The starting design was a 94-residue helical minibinder, modelled against the strands of a TusA family sulfurtransferase from Vibrio.

Target sequence: MELNLQAYRCPSAMTQARLAITMAHSSNESLWLHSIEPMLEHHIKAYLASEYPNATLTVFMAKEITEAMQDEWLSDDSLFDEDDLDGATVQCLYCISCR

Starting binder sequence: GANFSSEEIKRLMIEFLEEAIEELKEMREKGELPEDPKERREYELAAEAFPIALELVKKVEGSPNGLMDKFKEKMSPEQMEGARRMQKVLLARQ

Computed backbone of the complex, before any changes:
């Protein structure tokens, strides 16, 4: 299961992450999440510790967001508002495994 | 049906892994390898793991859903942990 939360900031980013984690767990699948939200890793760890203590969170990728990346993302008016990038300096790709 | 999220995530994986491999190569060429023995071991584990991961990602058709299982099949836990720790070092260098 794969979900791109790139255009989502908290609290909606975590709302979407919780729904996806629940679906992946019920389907016995891994979940791949892409996000720029700095707090998302912390929120996911807390959620898994509470609701799915056997699940693991792996950070596959953590990569600096460059000005060139920002310019490319903002060039598509349907994907990002300029405010969506405020405070975002690192993009991450997570894998959540329920094993 | 085509999944834009799956193709985009796969592209991000490939770009990251290629950049990580190149950064490790540059560290070696510039004599910037870690001096601490533990960190040097993590570098060497990452230098083994990133190329293996890249080849596995390139072979994925469609969804990367089973990709973590393939990593576990082809890499030791030590290689996977070394790569994870080296990723933090690479991020700090940016």
């Amino acid at each position: 299961m794969e979900l791109n939360l790139q255009a989502y900031r908290c609290p909606s980013a975590m709302t979407q992450a919780r729904l996806a984690i629940t679906m992946a767990h019920s389907s016995n699948e891994s979940l791949w999440l892409h996000s720029i939200e700095p707090m998302l890793e912390h929120h996911i760890k807390a959620y898994l510790a509470s609701e799915y203590p056997n699940a693991t969170l792996t950070v596959f990728m953590a990569k600096e967001i460059t000005e060139a990346m920002q310019d490319e993302w903002l060039s598509d008016d349907s994907l990002f508002d300029e405010d969506d990038l405020d405070g975002a300096t690192v993009q991450c790709l997570y894998c959540i495994s329920c094993r | 049906g085509a999944n834009f999220s799956s193709e985009e995530i796969k592209r991000l994986m490939i770009e990251f892994l290629e950049e990580a491999i190149e950064e490790l190569k540059e560290m070696r060429e510039k004599g910037e390898l870690p001096e601490d023995p533990k960190e040097r071991r993590e570098y060497e584990l990452a230098a083994e793991a990133f190329p293996i991961a890249l080849e596995l990602v390139k072979k994925v058709e469609g969804s990367p859903n089973g990709l973590m299982d393939k990593f576990k099949e082809k890499m030791s836990p030590e290689q996977m942990e070394g790569a994870r720790r080296m990723q933090k070092v690479l991020l700090a260098r940016q």

Helix 1 of the binder laid I9, L12, M13, F16 and L17 across a largely nonpolar patch formed by target W32, H34, F60, M61 and L93. The binder loop from S63 to N65 lay by the target's N-terminus, helix 3 met target W32 and F60, and helix 4 ran alongside target V59 to K63. All structures and outcomes here were computed, with each comparison decided by a prediction of the interface and not by an experiment. Each step modified the incumbent, the best design up to that point.

Step 1, N65→Q + L91→E, was predicted to destabilize the complex. In the loop, the longer glutamine lost the hydrogen bond from N65 to the backbone of target M1. On helix 4, L91 had rested against target A62, K63 and V90, whereas glutamate kept only A62, and binder Q94 also lost its bond to the backbone of target E64. Either substitution could have been responsible.

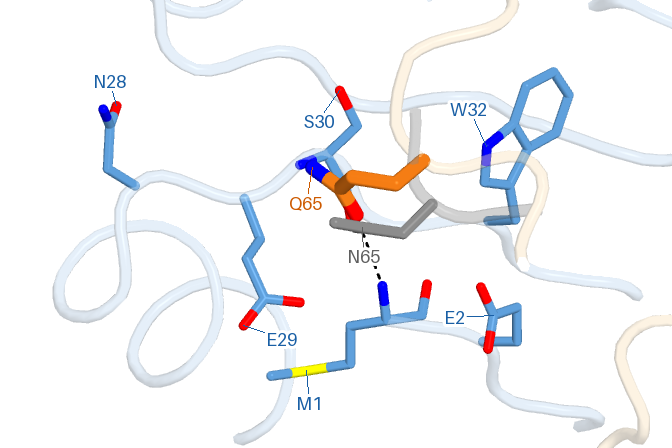
N65→Q near target M1, E29 and S30, with the old side chain gray, the new one orange and target residues blue. Each close-up shows one of several predicted models, with close polar atoms joined by dashes; the text follows the consensus of the predictions, so the two can differ.

Step 2 made E8→I + M13→R on helix 1, and the predicted destabilization was large. Binder E8 had hydrogen-bonded to target N4, while M13 had nestled among target W32, F60 and L93. The variant could not be placed reliably, so any explanation was an inference: isoleucine has no hydrogen-bonding side chain, and arginine would bring a charge into a hydrophobic site.

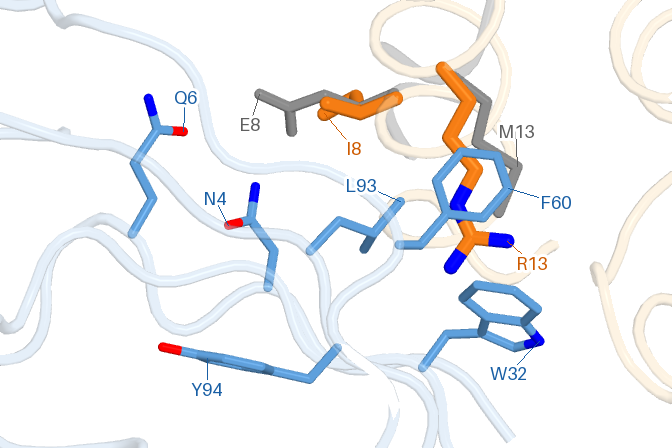
E8→I + M13→R laid onto the incumbent's pose, near target N4, W32, F60 and L93.

In step 3, L91→D + Q94→N was predicted to destabilize the complex severely. The new contacts were uncertain, but both substitutions altered the binder's C-terminal end. Short, charged aspartate was probably a poor replacement for leucine beside target A62 and V90, and asparagine may have fallen short of the target E64 backbone that glutamine had reached.

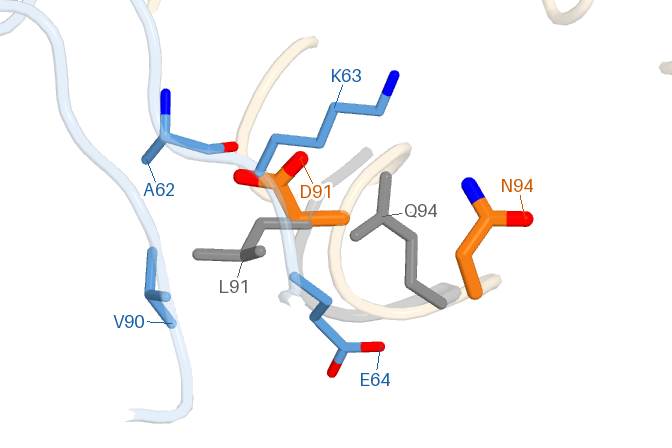
L91→D + Q94→N beside target A62, K63, E64 and V90.

Step 4 was L12→A, which greatly destabilized the modelled complex. L12 had extended from helix 1 to the ring of target H34, and without it no dependable arrangement emerged. Because this substitution came alone, the loss could be assigned to position 12. The methyl group of alanine was presumably too small to cover the surface that leucine had buried.

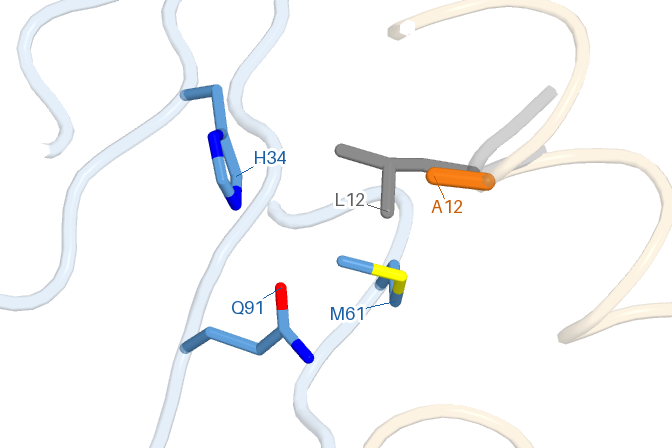
L12→A laid onto the incumbent's pose, near target H34, M61 and Q91.

For step 5, P64→Y + N65→W, the prediction was a much less stable complex. Binder P64 had leaned on target E2 and made a backbone hydrogen bond to target W32, while N65 had engaged target M1 and E29. The variant's position was unresolved. Two bulky aromatic rings may have crowded this loop, and removing proline may have loosened its shape.

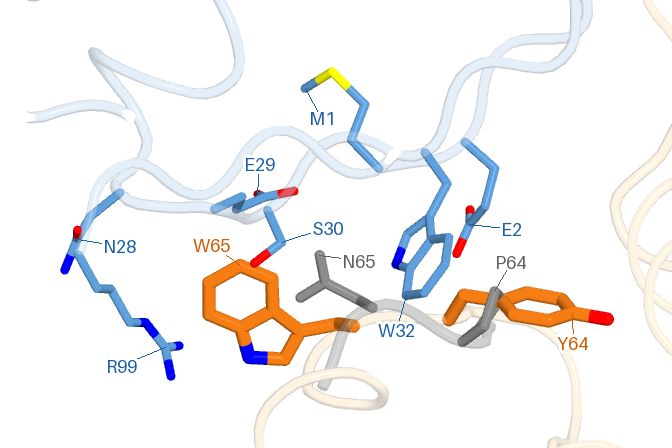
P64→Y + N65→W near target M1, E2, E29 and W32.

Step 6, S63→Y + P64→N, was likewise predicted to be strongly destabilizing. The small hydroxyl side chain of loop residue S63 had hydrogen-bonded to target E2. Tyrosine carries its hydroxyl much farther from the backbone, and asparagine lacks the restraining ring of proline. Either could have disturbed the loop, although the model gave no trustworthy geometry to check this against.

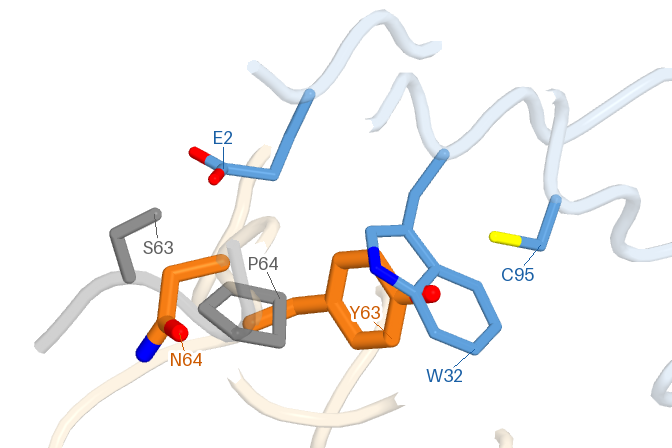
S63→Y + P64→N laid onto the incumbent's pose, near target E2, W32 and C95.

Step 7 combined M13→K + F16→Y and sharply destabilized the computed complex, leaving the binder's placement in doubt. Lysine, like arginine earlier, put a charge where helix 1 had faced target W32, F60 and L93. Tyrosine added a hydroxyl to the ring that had touched target M61. Burying a charge seemed the likelier fault, but this pair could not separate the effects.

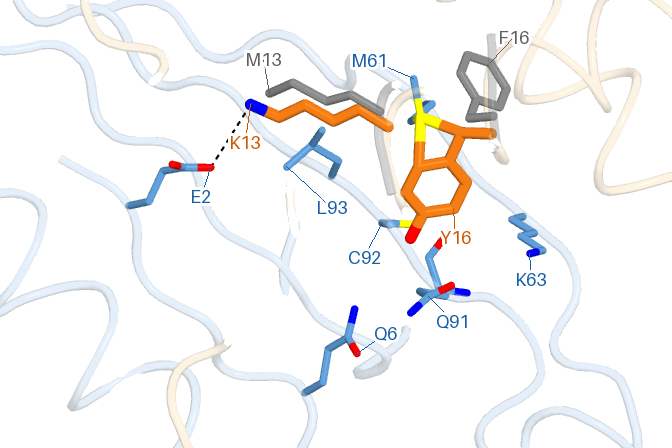
M13→K + F16→Y with target M61, K63 and L93.

With S6→A + I9→A in step 8, predicted stability again fell steeply. Near the beginning of helix 1, S6 had hydrogen-bonded to target E2, and I9 had filled the space by target E2 and L93. The alanines removed a hydroxyl and hydrophobic bulk together, and no clear binding mode remained to show which mattered more.

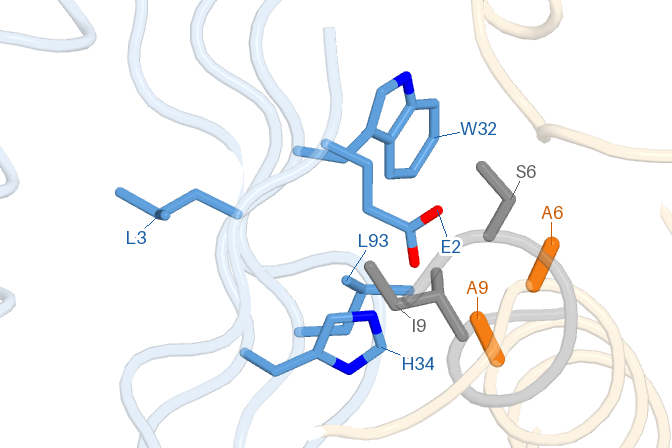
S6→A + I9→A near target E2, W32 and L93.

Step 9, I9→Q + Q94→M, was predicted to destabilize the complex greatly. Without a reliable structure for the variant, only the old contacts offered a guide. Glutamine would set a polar amide against target L93, and methionine could not reproduce the side-chain hydrogen bond from binder Q94 to the backbone of target E64.

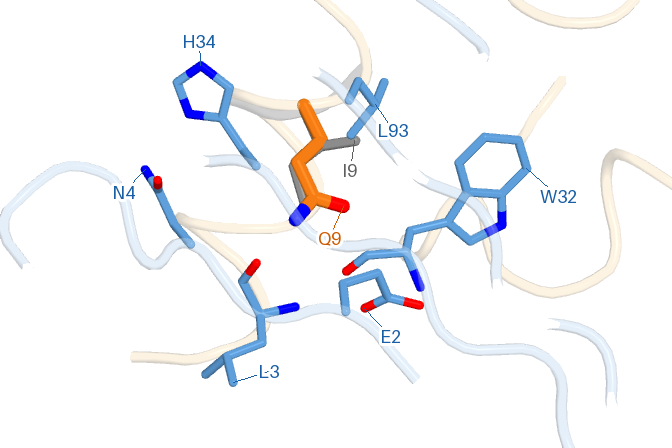
I9→Q laid onto the incumbent's pose, near target E2, W32 and L93.

Step 10 introduced F16→V + Q94→Y, with a large predicted loss of stability and no well-defined docking. Valine is short and branched close to the backbone, so it may have both missed target M61 and weakened helix 1. At the binder's C-terminus, a rigid tyrosine ring may have fitted target E64 less well than flexible glutamine.

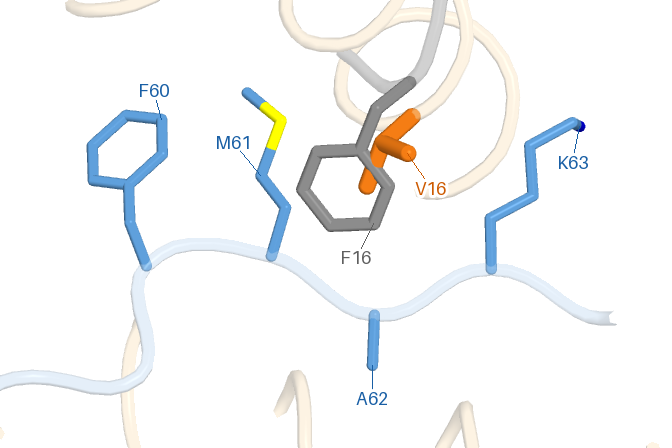
F16→V beside target F60, M61, A62 and K63.

In step 11, S6→R + N65→R was predicted to destabilize the complex. Binder R6 replaced the hydrogen bond to target E2 with a salt bridge, a chemically reasonable match. R65, however, lost the bond to the backbone of target M1 and only grazed target E2 and E29. The loss in the loop may have outweighed any benefit from the new charge pair.

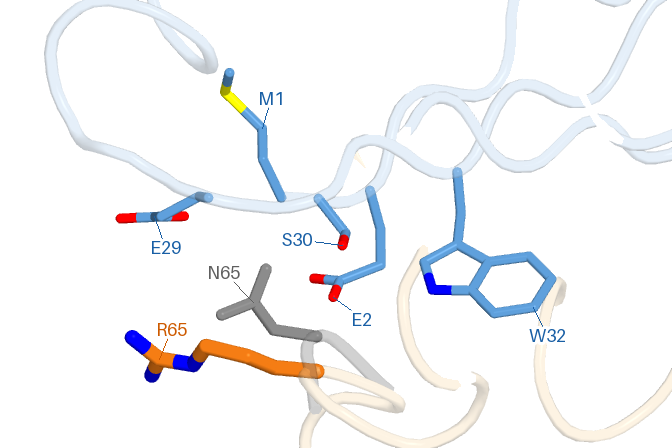
N65→R near target M1, E2, E29 and S30.

Step 12, L12→R, left the modelled complex far less stable. Leucine's contact with target H34 gave way to an interface that could not be predicted with confidence. Both a small side chain and a long, charged one had now failed at this helix 1 position, suggesting that the site needed nonpolar bulk of about leucine's size.

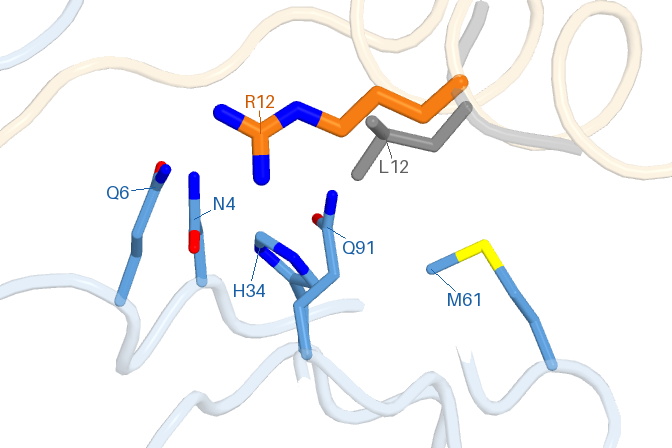
L12→R laid onto the incumbent's pose, near target N4, H34 and M61.

Step 13, A2→P + I9→L, was predicted to stabilize the complex, and the variant became the incumbent. Binder L9 kept the contacts with target E2 and L93 and also reached target W32, plausibly because leucine branches farther from the backbone than isoleucine. In the N-terminal loop, P2 brushed target N4, where alanine had made no steady contact. Binder F4 gained packing against target N4 and H34, as did binder L67 against target W32.

Meanwhile, the hydrogen bonds from binder S6, E8 and N65 to target E2, N4 and M1, respectively, disappeared. Better packing apparently more than repaid those polar losses, although neither substitution could be credited alone. Both were carried forward.

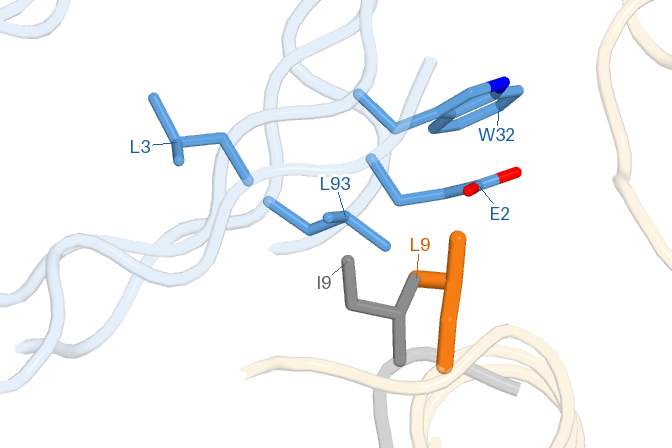
I9→L among target E2, L3, W32 and L93.

Step 14 added F4→Y + L12→F to the new incumbent and was predicted to be severely destabilizing. Loop residue F4 had been tucked against target E2, L3, N4 and H34, and L12 against target H34 and M61. Both replacements were larger and may have overfilled the space around that histidine, though the variant's placement was too uncertain to show a clash.

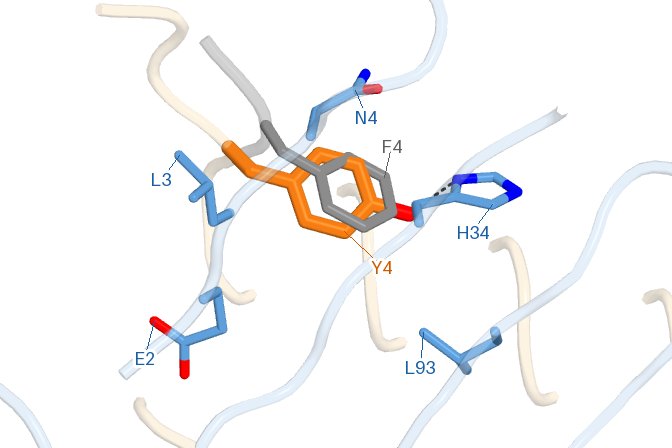
F4→Y near target E2, L3, N4 and H34.

After F4→K + M13→F in step 15, the computed complex was far less stable and had no settled orientation. Lysine took away the aromatic ring that had covered the target's first strand. Phenylalanine kept binder position 13 hydrophobic, but may have been too rigid to fit among target W32, F60 and L93 as methionine had.

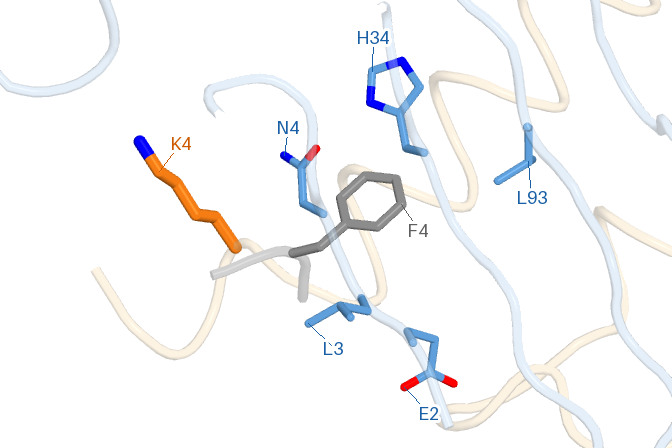
F4→K laid onto the incumbent's pose, near target E2, L3, N4 and H34.

Step 16 paired S6→R + P64→I, which destabilized the predicted complex. Where serine had only skimmed target E2, R6 formed a salt bridge with it. I64 preserved proline's contacts with target E2 and W32 and added a backbone hydrogen bond to that glutamate, but binder S63 lost its own bond there. A less constrained loop could have cost more than the new interactions supplied.

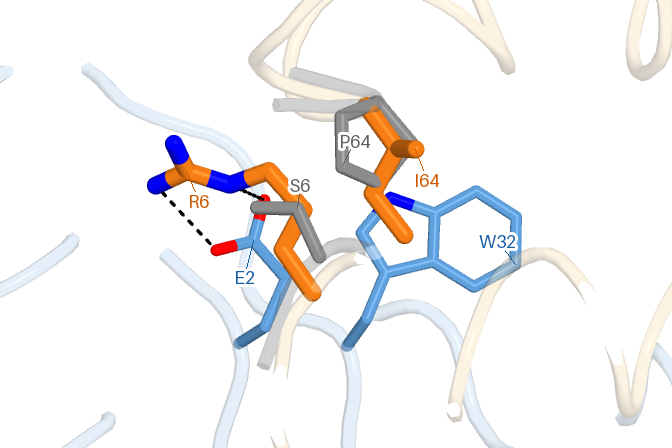
S6→R + P64→I beside target E2 and W32.

In step 17, N65→I + L91→A was predicted to destabilize the complex heavily. Isoleucine gave up the hydrogen bonds from N65 to target S30 and made only glancing contacts. On helix 4, alanine no longer reached target K63 or V90, and the salt bridge between binder D69 and target R99 also vanished. The damage was probably shared between lost polar anchoring and lost packing.

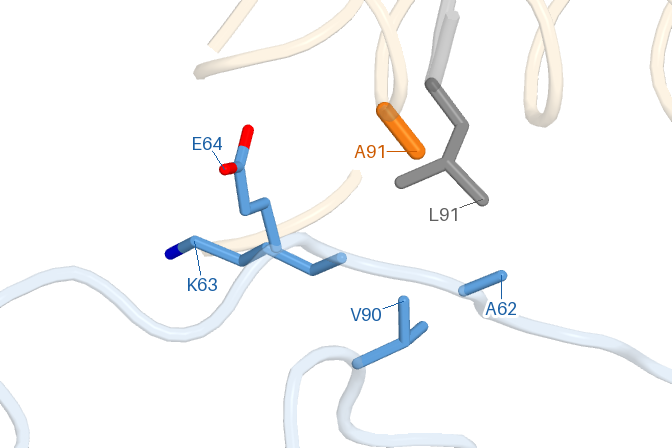
L91→A beside target A62, K63, E64 and V90.

Step 18 made P64→I alone, and the predicted destabilization was large. The local contacts did not explain it, since I64 still met target E2 and W32. Farther away, binder F4 lost target L3, and binder L9 lost target W32 and L93, although S6 and N65 regained their original hydrogen bonds. Proline may therefore have helped to seat the whole interface. The smaller setback in step 16 suggested that R6 had partly compensated for its removal.

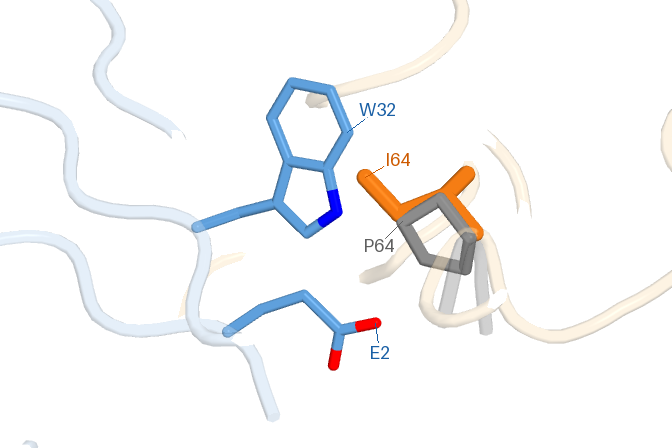
P64→I beside target E2 and W32.

Step 19 made F16→Y alone, which was predicted to stabilize the complex and was kept. Tyrosine retained phenylalanine's packing against target F60 and M61 and extended it to target K63. Its polar tip plausibly suited this border between hydrophobic and charged surface. Elsewhere, binder S6 recovered its hydrogen bond to target E2, while binder Q87 lost its packing with target M61 and its bond to the backbone of target A62. The result pointed to M13→K as the problem in step 7, although that step had used a different incumbent.

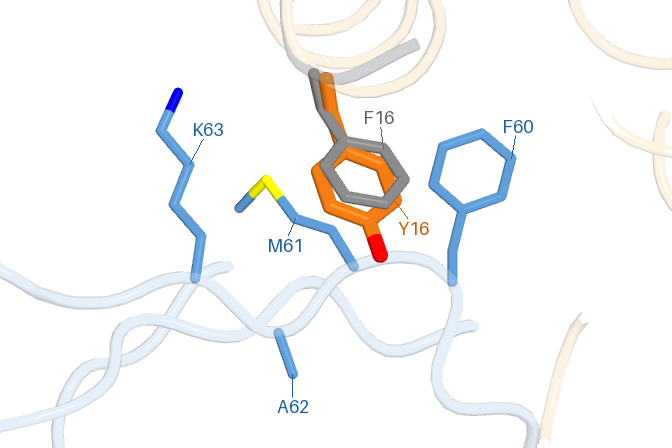
F16→Y beside target F60, M61, A62 and K63.

The best design overall thus carried A2→P + I9→L + F16→Y. Its interface was modelled with confidence, and its complex was predicted to be far more stable than the starting one. In this structure, binder P2 lay against target L3 and Y8 and shared a backbone hydrogen bond with target N4.

Final binder sequence: GPNFSSEELKRLMIEYLEEAIEELKEMREKGELPEDPKERREYELAAEAFPIALELVKKVEGSPNGLMDKFKEKMSPEQMEGARRMQKVLLARQ

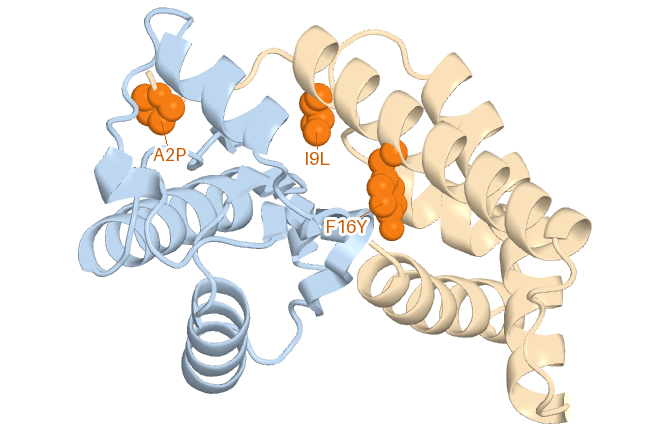
The final complex, with the target pale blue, the binder pale orange and the side chains from A2→P + I9→L + F16→Y as orange spheres.

Against this target, the predictions favored a closely fitted hydrophobic face over target W32, H34, F60, M61 and L93. On the binder, that meant leucine at 9 and 12, flexible methionine at 13 and tyrosine at 16, where the patch bordered target K63. P2 and F4 covered the target's first strand, while L91 and Q94 held the far edge. The loop did best with proline at 64 between the small hydrogen-bonding residues S63 and N65. The evidence was most direct for positions 12, 16 and 64, which were each changed alone.

The predictions disfavored designs that put charge at binder positions 12, 13 or 91, trimmed the nonpolar contacts to alanine, or brought bulky side chains into the loop from 63 to 65. New salt bridges or hydrogen bonds at the rim were not enough to rescue a design whose loop or hydrophobic packing had been disturbed.